Substitutions in a minibinder against a nuclear transport factor 2 family protein

The target is a nuclear transport factor 2 family protein from Mesorhizobium, and the binder is an 88-residue minibinder.

Target sequence: MTKISKNYSDVAEMLGQYFDGLYNCDAPLLGHVFHPKAQLATVSEGNLATVDIPGWLEVVAKRESPASRKEARVDRILSIEFGSQNTASARVQCAIGPKLFTDFLSLVLLADGWKIMAKVYQFEPLD
Starting binder sequence: SVTARFEAEVRQIRRLPDPVEQLDRIGAAFDRLRGGRAPDGSPNTDRDLDDLKAAFINALHDVVKANPDSPAAKVRRRQVLKAAFAKQ

Here is the predicted structure of the unmutated complex.
Amino acid sequence: MTKISKNYSDVAEMLGQYFDGLYNCDAPLLGHVFHPKAQLATVSEGNLATVDIPGWLEVVAKRESPASRKEARVDRILSIEFGSQNTASARVQCAIGPKLFTDFLSLVLLADGWKIMAKVYQFEPLD
Amino acid sequence: SVTARFEAEVRQIRRLPDPVEQLDRIGAAFDRLRGGRAPDGSPNTDRDLDDLKAAFINALHDVVKANPDSPAAKVRRRQVLKAAFAKQ
């Protein structure tokens, strides 16, 4: 039925948490916004690279954060598109170190909020 | 474009010292511009309105990023965001 348009605000709030999590390398926060069964995937030098959430969070927890390096925050939402009241996608960008990431995020709405189920991404040099 | 006009207004609003007032005015600008027409009198397209929504969400995000020590800004951003999308 019609739960008209309020989903933008909830998705935008979750994406803000995602950006904060990346900027601070906040593994608990990122573990909150990603579903435990979510997958990350990219193509690097012609090869598929995938990682699950527990493995990725271990990497994030050991990473020196952009915040600790006092990097300027460069993060923004390019689009939010809904497939239904509980299914959406978002395209976002974040700068981390010398890289500008573009993320295609697949989102689902569960009882405890919107969660990221897939992150397919690529990066390019930050100029 | 409607997004360009919104972004120009945001640049002026961002000169205000109080982030809570910035957020309120960004919300008001969004409401007015999404309900208006292009300078030639034609309605804004769905693509124009989608671009404007993304610009609006980013504008609120930028105010909070610039004011990390302001719990009031975080609360007001949430309120402005929810109010804007409750109307549609």

Every structure, contact and effect on binding below is a structure prediction model's presumably reasonable guess; none of it has been measured.

1. The starting design is the first working design. Its N58, in helix 3, lies against the target's R76 and I77 and hydrogen-bonds to the backbone of I77. Does the substitution N58W weaken or strengthen the binder's predicted grip on the target?
Result: It weakens the predicted grip, by a large margin, so N58 stays. The model finds no arrangement of W58 that it trusts, so no new contacts can be read. A likely reason is the loss of the asparagine amide, which suits the exposed backbone at I77.

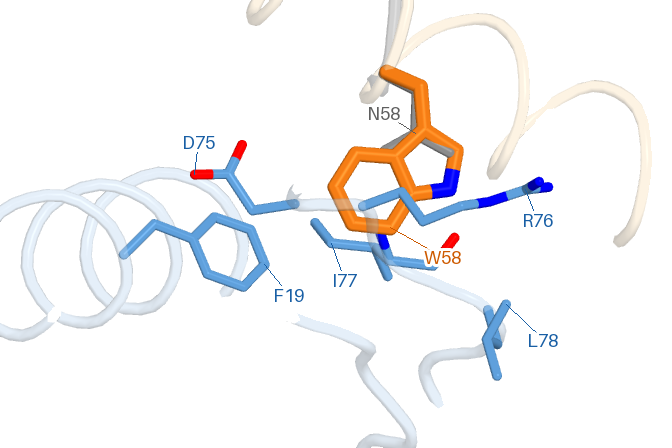
N58W with the target's F19, D75, R76, I77 and L78, the variant laid onto the earlier design's pose; the old side chain is gray, the new one orange and the target's residues blue. These views use one predicted model apiece and draw its polar contacts as dashes; the text goes by what most predictions agree on, which may be fewer bonds.

2. H61, in helix 3, touches the target's F19 and hydrogen-bonds to its D75. Is the substitution H61F bad news for binding?
Result: No, good news: predicted binding rises by a large margin, and H61F is carried forward. F61 gives up the hydrogen bond to D75 but keeps F19 and adds G16. The inference is that a nonpolar aromatic ring suits the surface around F19 better than a polar histidine does.

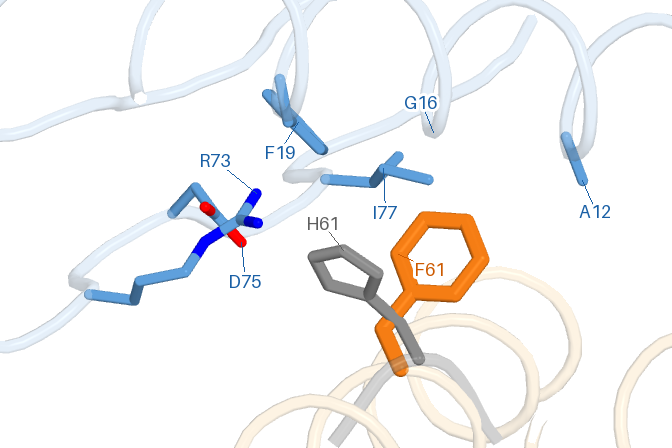
H61F with the target's A12, G16, F19, R73, D75 and I77.

3. Two substitutions are made together: A54V in helix 3 and R77Y in helix 4. Describe the resulting change in predicted affinity.
Result: Predicted affinity rises, again by a large margin, and both substitutions are carried forward. A54 only grazed the target's I77 and L78, whereas V54 sits firmly against I77 and S79. R77 had no steady contact, and Y77 makes only slight ones with A12 and E13. The binder's F61 also gains I77. The contacts point towards the larger nonpolar side chain at 54, but the two substitutions were never separated, so the credit remains shared.

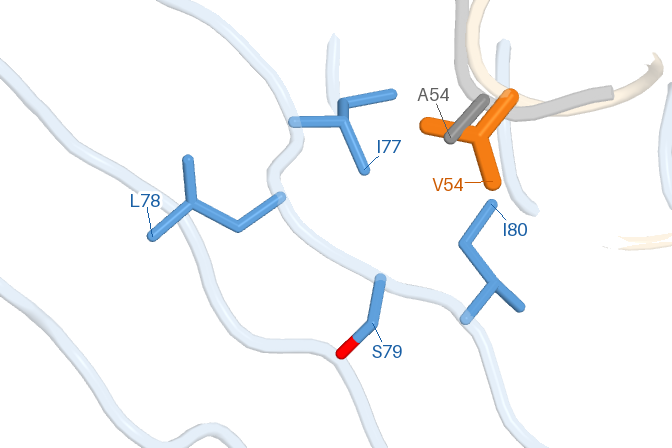
A54V with the target's I77, L78, S79 and I80.

4. K65, in helix 3, lies along the target's R73 and pairs with D75 through both a salt bridge and a hydrogen bond to its backbone. L81, in helix 4, rests on S9 and A12. Is the variant with K65N and L81Q a poorer predicted binder than the working design?
Result: Yes, it is predicted to be plainly poorer, and neither substitution is kept. N65 still touches R73 and hydrogen-bonds to D75, but it carries no charge to pair with that aspartate. Q81 makes only light contact with S9, A12 and E13. New salt bridges from the binder's D50 to K6 and D62 to R76 do not make up the difference. Which substitution costs more cannot be told here.

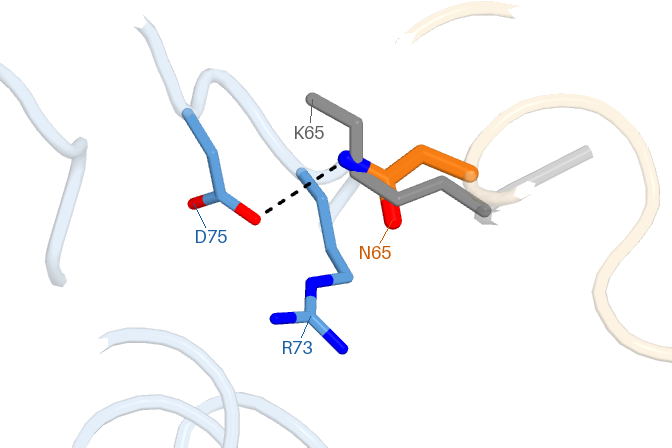
K65N with the target's R73 and D75.

5. K53, in helix 3, lies against the target's Y8. State whether the substitution K53F is favourable or unfavourable for predicted binding.
Result: Neither; it looks neutral, and the working design keeps K53. F53 covers the same Y8, and the binder's D50 gains a salt bridge with K6. Both lysine's long carbon chain and phenylalanine's ring can lie against a tyrosine, which may be why the exchange changes so little.

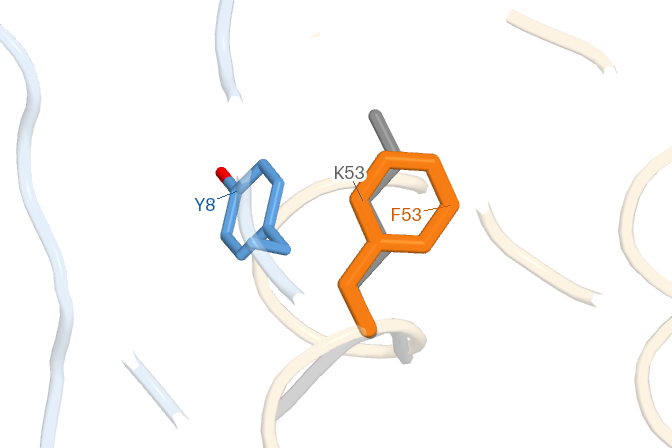
K53F with the target's Y8.

6. I57 and F61 are neighbours on the same side of helix 3. I57 touches the target's A12 and I77, and F61 touches A12, G16, F19 and I77. Does predicted binding get worse or better with I57T and F61E together?
Result: Worse, most likely, and by a large margin; both are dropped. T57 still reaches A12 and I77, while E61 merely grazes the four residues that F61 covered. The binder's V54 also loses S79, and D50 loses its hydrogen bond to Y8. A charged glutamate is probably a poor fit for this largely nonpolar patch, though the share owed to I57T is unknown.

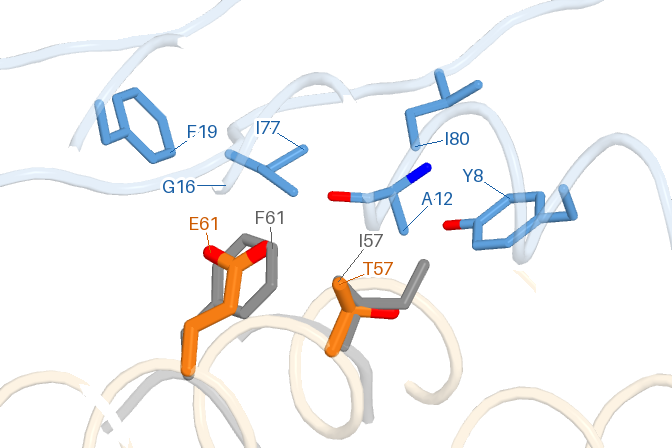
F61E and I57T with the target's Y8, A12, G16, F19, I77 and I80.

7. K53F returns, this time with K82R in helix 4, where K82 has only slight contact with the target's S9 and E13. Do the two substitutions weaken or strengthen the predicted grip?
Result: Neither; the predicted grip is essentially unchanged, and the working design stands. F53 again lies on Y8, D50 again pairs with K6, and R82 forms a salt bridge with E13. That added pairing of opposite charges brings no visible gain, perhaps because it sits at the edge of the contact area.

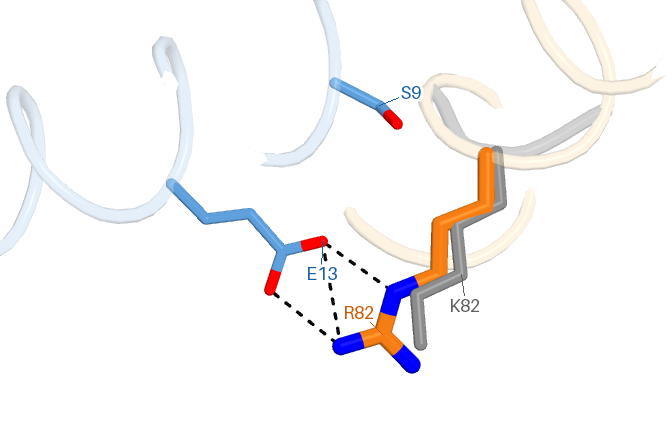
K82R with the target's S9 and E13.

8. P39 sits in a loop of the binder with no steady contact with the target. Is the substitution P39E bad news for binding?
Result: No, it is neutral news: predicted binding is about the same, and P39 stays. E39 does not settle against the target either, so a new negative charge here has nothing steady to act on.

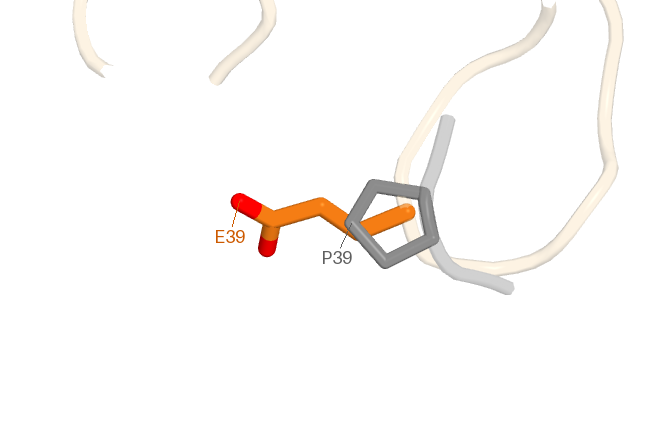
P39E, with no target residue close enough to be drawn.

9. P71, in helix 4, also lacks steady contact with the target. Describe the change in predicted affinity when P71A is made.
Result: Predicted affinity holds steady, and P71 is kept. A71 makes no steady contact either. Exchanging proline for alanine can alter a helix, but nothing in the prediction suggests that the binding surface is disturbed.

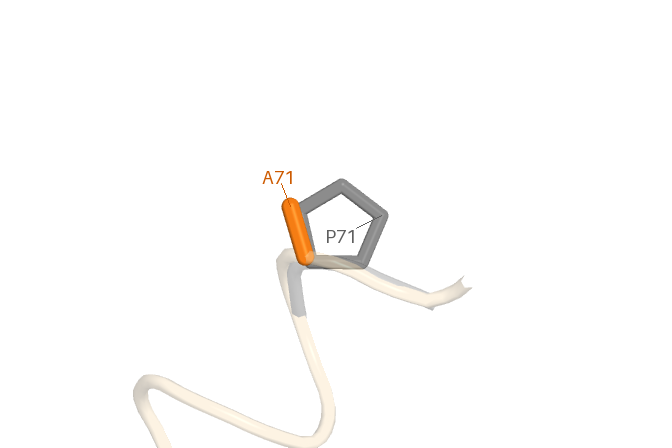
P71A, with no target residue close enough to be drawn.

10. N58W is tried once more, now in a working design that contains F61, V54 and Y77. N58 still touches the target's R76 and I77 and hydrogen-bonds to the backbone of I77. Is this variant a poorer predicted binder than the working design?
Result: Yes, much poorer in the prediction, and N58 stays. As before, the model cannot place W58 with confidence. The improvements made nearby do not rescue the substitution, which fits the idea that the asparagine amide is needed here.

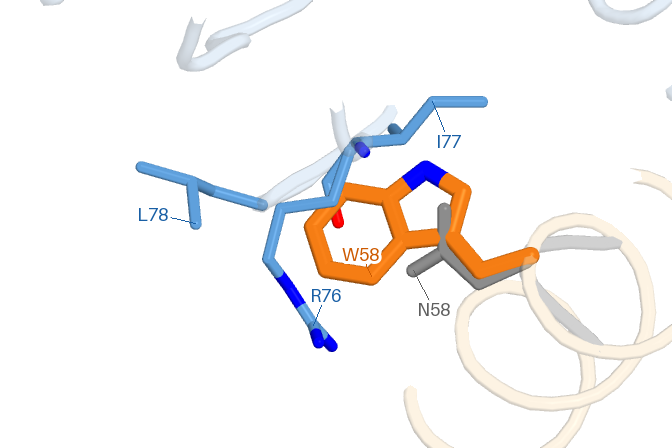
N58W with the target's R76, I77 and L78, the variant laid onto the earlier design's pose.

11. D48, in helix 3, has no steady contact with the target. State whether D48E is favourable or unfavourable for predicted binding.
Result: Neither; it looks neutral, and D48 stays. E48 has the same charge on a slightly longer side chain, and it too finds no steady partner on the target.

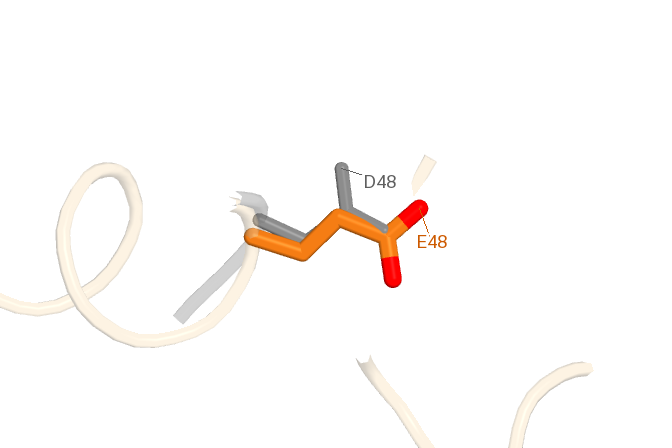
D48E, with no target residue close enough to be drawn.

12. F61D in helix 3 is combined with K82H in helix 4. Does predicted binding get worse or better?
Result: Worse, most likely, by a large margin, and neither is kept. D61 retains only a slight touch on the target's I77, losing A12, G16 and F19. H82, by contrast, gains contact with S9 and hydrogen bonds to S9 and E13, and the backbone of the binder's F85 gains one to S5. The likeliest reading is that a short, charged side chain cannot replace the ring at 61, though the pair was tested only together.

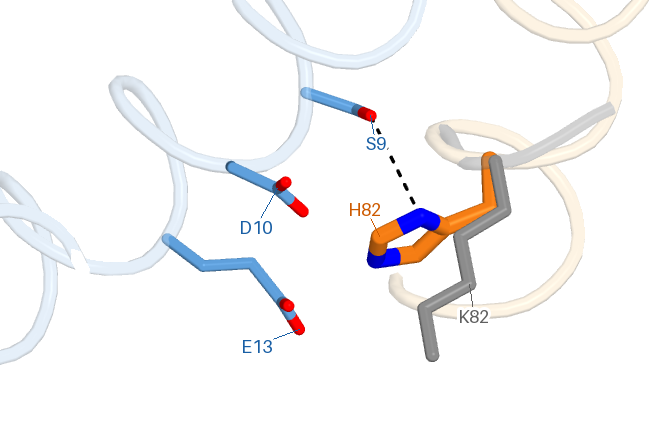
K82H with the target's S9, D10 and E13.

13. K82 is now changed alone, to isoleucine. Does K82I weaken or strengthen the predicted grip?
Result: Neither; the predicted grip is essentially unchanged, and K82 stays. I82 keeps a slight touch on the target's S9 and loses the one on E13. Contact was weak before and remains weak, so removing the charge seems to matter little.

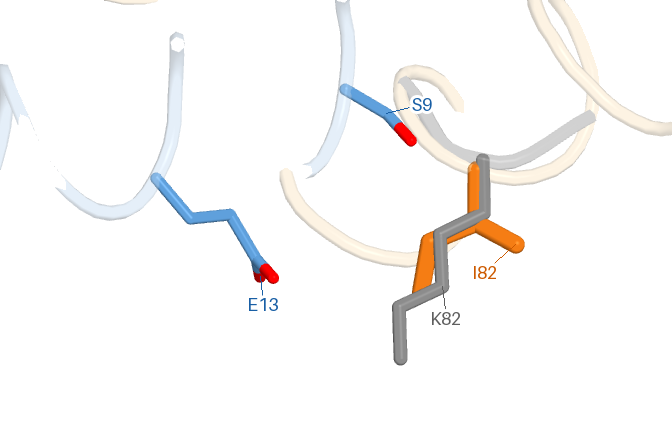
K82I with the target's S9 and E13.

14. K65D in helix 3 is paired with F85N in helix 4, where F85 lies against the target's Y8 and S9. Are these two substitutions bad news for binding?
Result: Yes, predicted binding suffers badly, and both are dropped. D65 pairs with R73 but now sits near D75, a like charge. N85 hydrogen-bonds to N7 and S9 yet no longer covers Y8. The binder's F61 also loses A12, while its K74 gains a salt bridge with D20. Repulsion between D65 and D75 probably contributes, but the loss cannot be divided between the two positions.

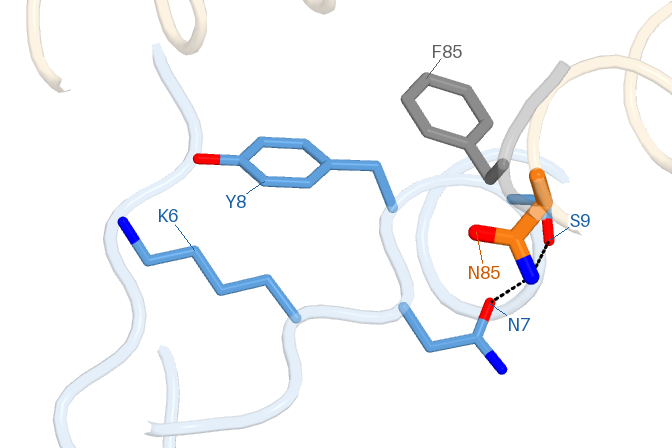
F85N with the target's K6, N7, Y8 and S9.

15. L81, in helix 4, touches the target's S9 and A12. Describe the change in predicted affinity resulting from L81I.
Result: Predicted affinity holds steady, and L81 is kept. I81 still lies on S9 but loses A12. Both side chains are nonpolar and alike in size, which may explain why the shape change is tolerated.

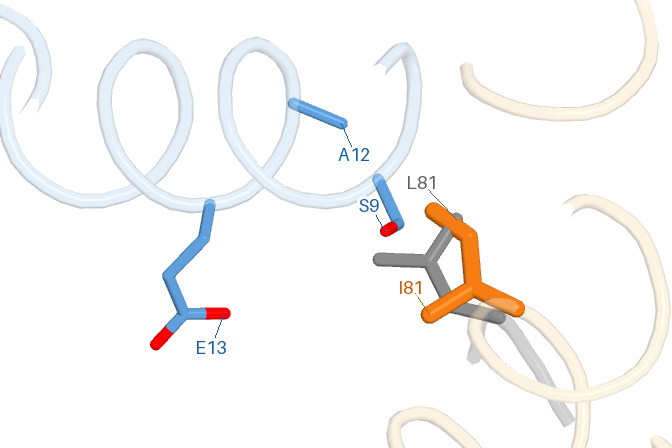
L81I with the target's S9, A12 and E13.

16. D50, in helix 3, hydrogen-bonds to the target's Y8. Is the variant with D50M and K53F a poorer predicted binder than the working design?
Result: Yes, plainly poorer in the prediction, and neither is kept. M50 turns to the target's M1 and the hydrogen bond to Y8 is gone. F53 touches M1 as well as Y8, and the binder's F61 loses A12. Since K53F alone was neutral, the loss appears to follow from adding D50M, whose side chain cannot replace the polar link to Y8.

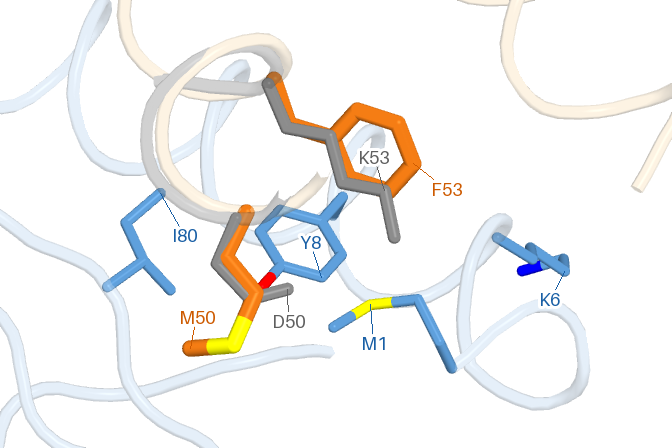
D50M and K53F with the target's M1, K6, Y8 and I80.

17. D50N is combined with Q88S, at the binder's last residue, where Q88 has slight contact with the target's K6. State whether the pair is favourable or unfavourable for predicted binding.
Result: Neither; it looks neutral, and the working design stands. N50 keeps the hydrogen bond to Y8 and adds one to the backbone of I80, while S88 hydrogen-bonds to S5. The binder's R47 also gains a salt bridge with E81, and V54 gains I80. An uncharged polar side chain seems able to serve at 50, but the contacts do not explain why these additions bring no gain.

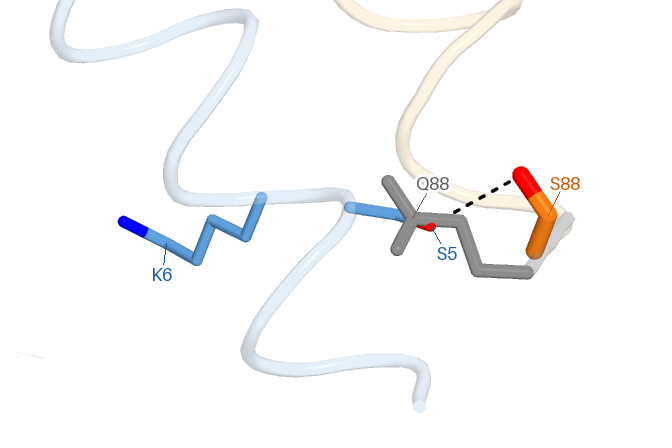
Q88S with the target's S5 and K6.

18. N58V in helix 3 is made together with K82N in helix 4. Does predicted binding get worse or better?
Result: Worse, most likely, by a large margin, and both are dropped. The model settles on no reliable placement for either new side chain. Valine is much smaller than tryptophan but equally lacks the asparagine amide, so that loss is again the likelier cause, although K82N was not tested alone.

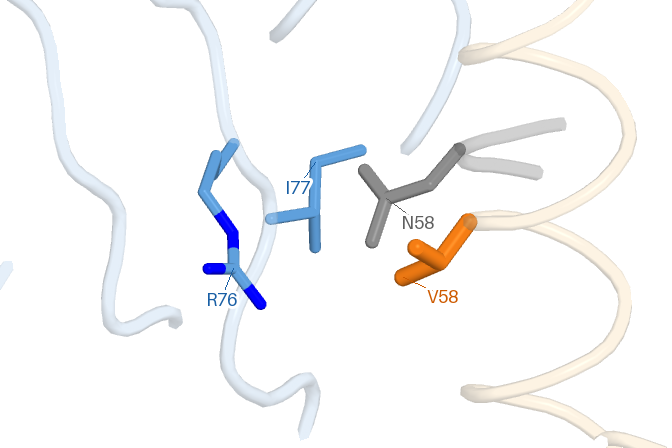
N58V with the target's R76 and I77.

19. L81F and F85R are made together in helix 4. Do they weaken or strengthen the predicted grip?
Result: They weaken it, by a large margin, and neither is kept. F81 holds S9 and A12 and adds the target's I4. R85 touches K6 and S9 and hydrogen-bonds to S9, but loses Y8 and sits near K6, a like charge. The whole pose shifts: the binder's F30 and K53 reach I4, L49 reaches T2, and D50 loses Y8. Placing arginine beside a lysine is a plausible cause, but the two substitutions are not separated.

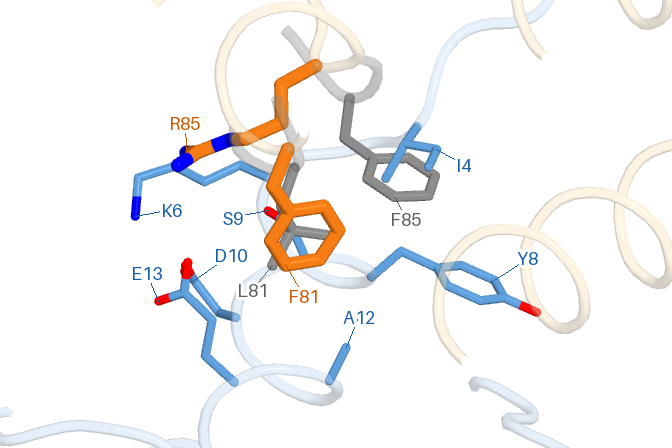
F85R and L81F with the target's I4, K6, Y8, S9, D10, A12 and E13.

The best design overall is the working design left standing here: the starting binder with H61F, A54V and R77Y. It is predicted to bind far better than the start.

Final binder sequence: SVTARFEAEVRQIRRLPDPVEQLDRIGAAFDRLRGGRAPDGSPNTDRDLDDLKVAFINALFDVVKANPDSPAAKVRYRQVLKAAFAKQ

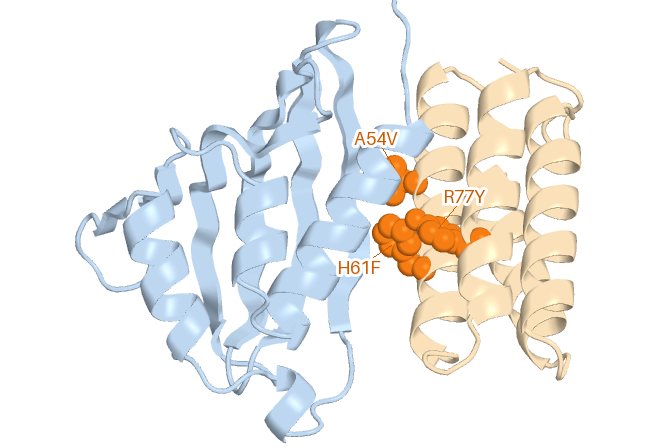
The whole final complex, with the target pale blue, the binder pale orange and the side chains that differ from the start shown as orange spheres.

What this target wants from a binder, as far as the predictions go, is a helix 3 that is nonpolar at its centre and polar at chosen points around it. Position 61 favors an aromatic ring against A12, G16, F19 and I77; acidic replacements coincide with large predicted losses, though always alongside another substitution. Valine at 54 and isoleucine at 57 extend this nonpolar contact, but neither has been tested alone.

Position 58 favors asparagine, which meets the backbone of I77; tryptophan and valine both fare badly. Position 50 favors a polar side chain that can reach Y8, with aspartate or asparagine serving and methionine apparently not. Position 65 seems to favor a positive charge facing D75, though its replacements were tested only in pairs.

In helix 4, position 81 accepts leucine or isoleucine against S9, while 85 appears to favor phenylalanine over Y8 and S9, with the same caution about pairs. Positions 53 and 82 are more forgiving, and 39, 48 and 71, away from the target, show little effect in the changes tried. The predictions advise against acidic groups at the nonpolar centre, a negative charge near D75, a positive one near K6, and giving up the asparagine at 58.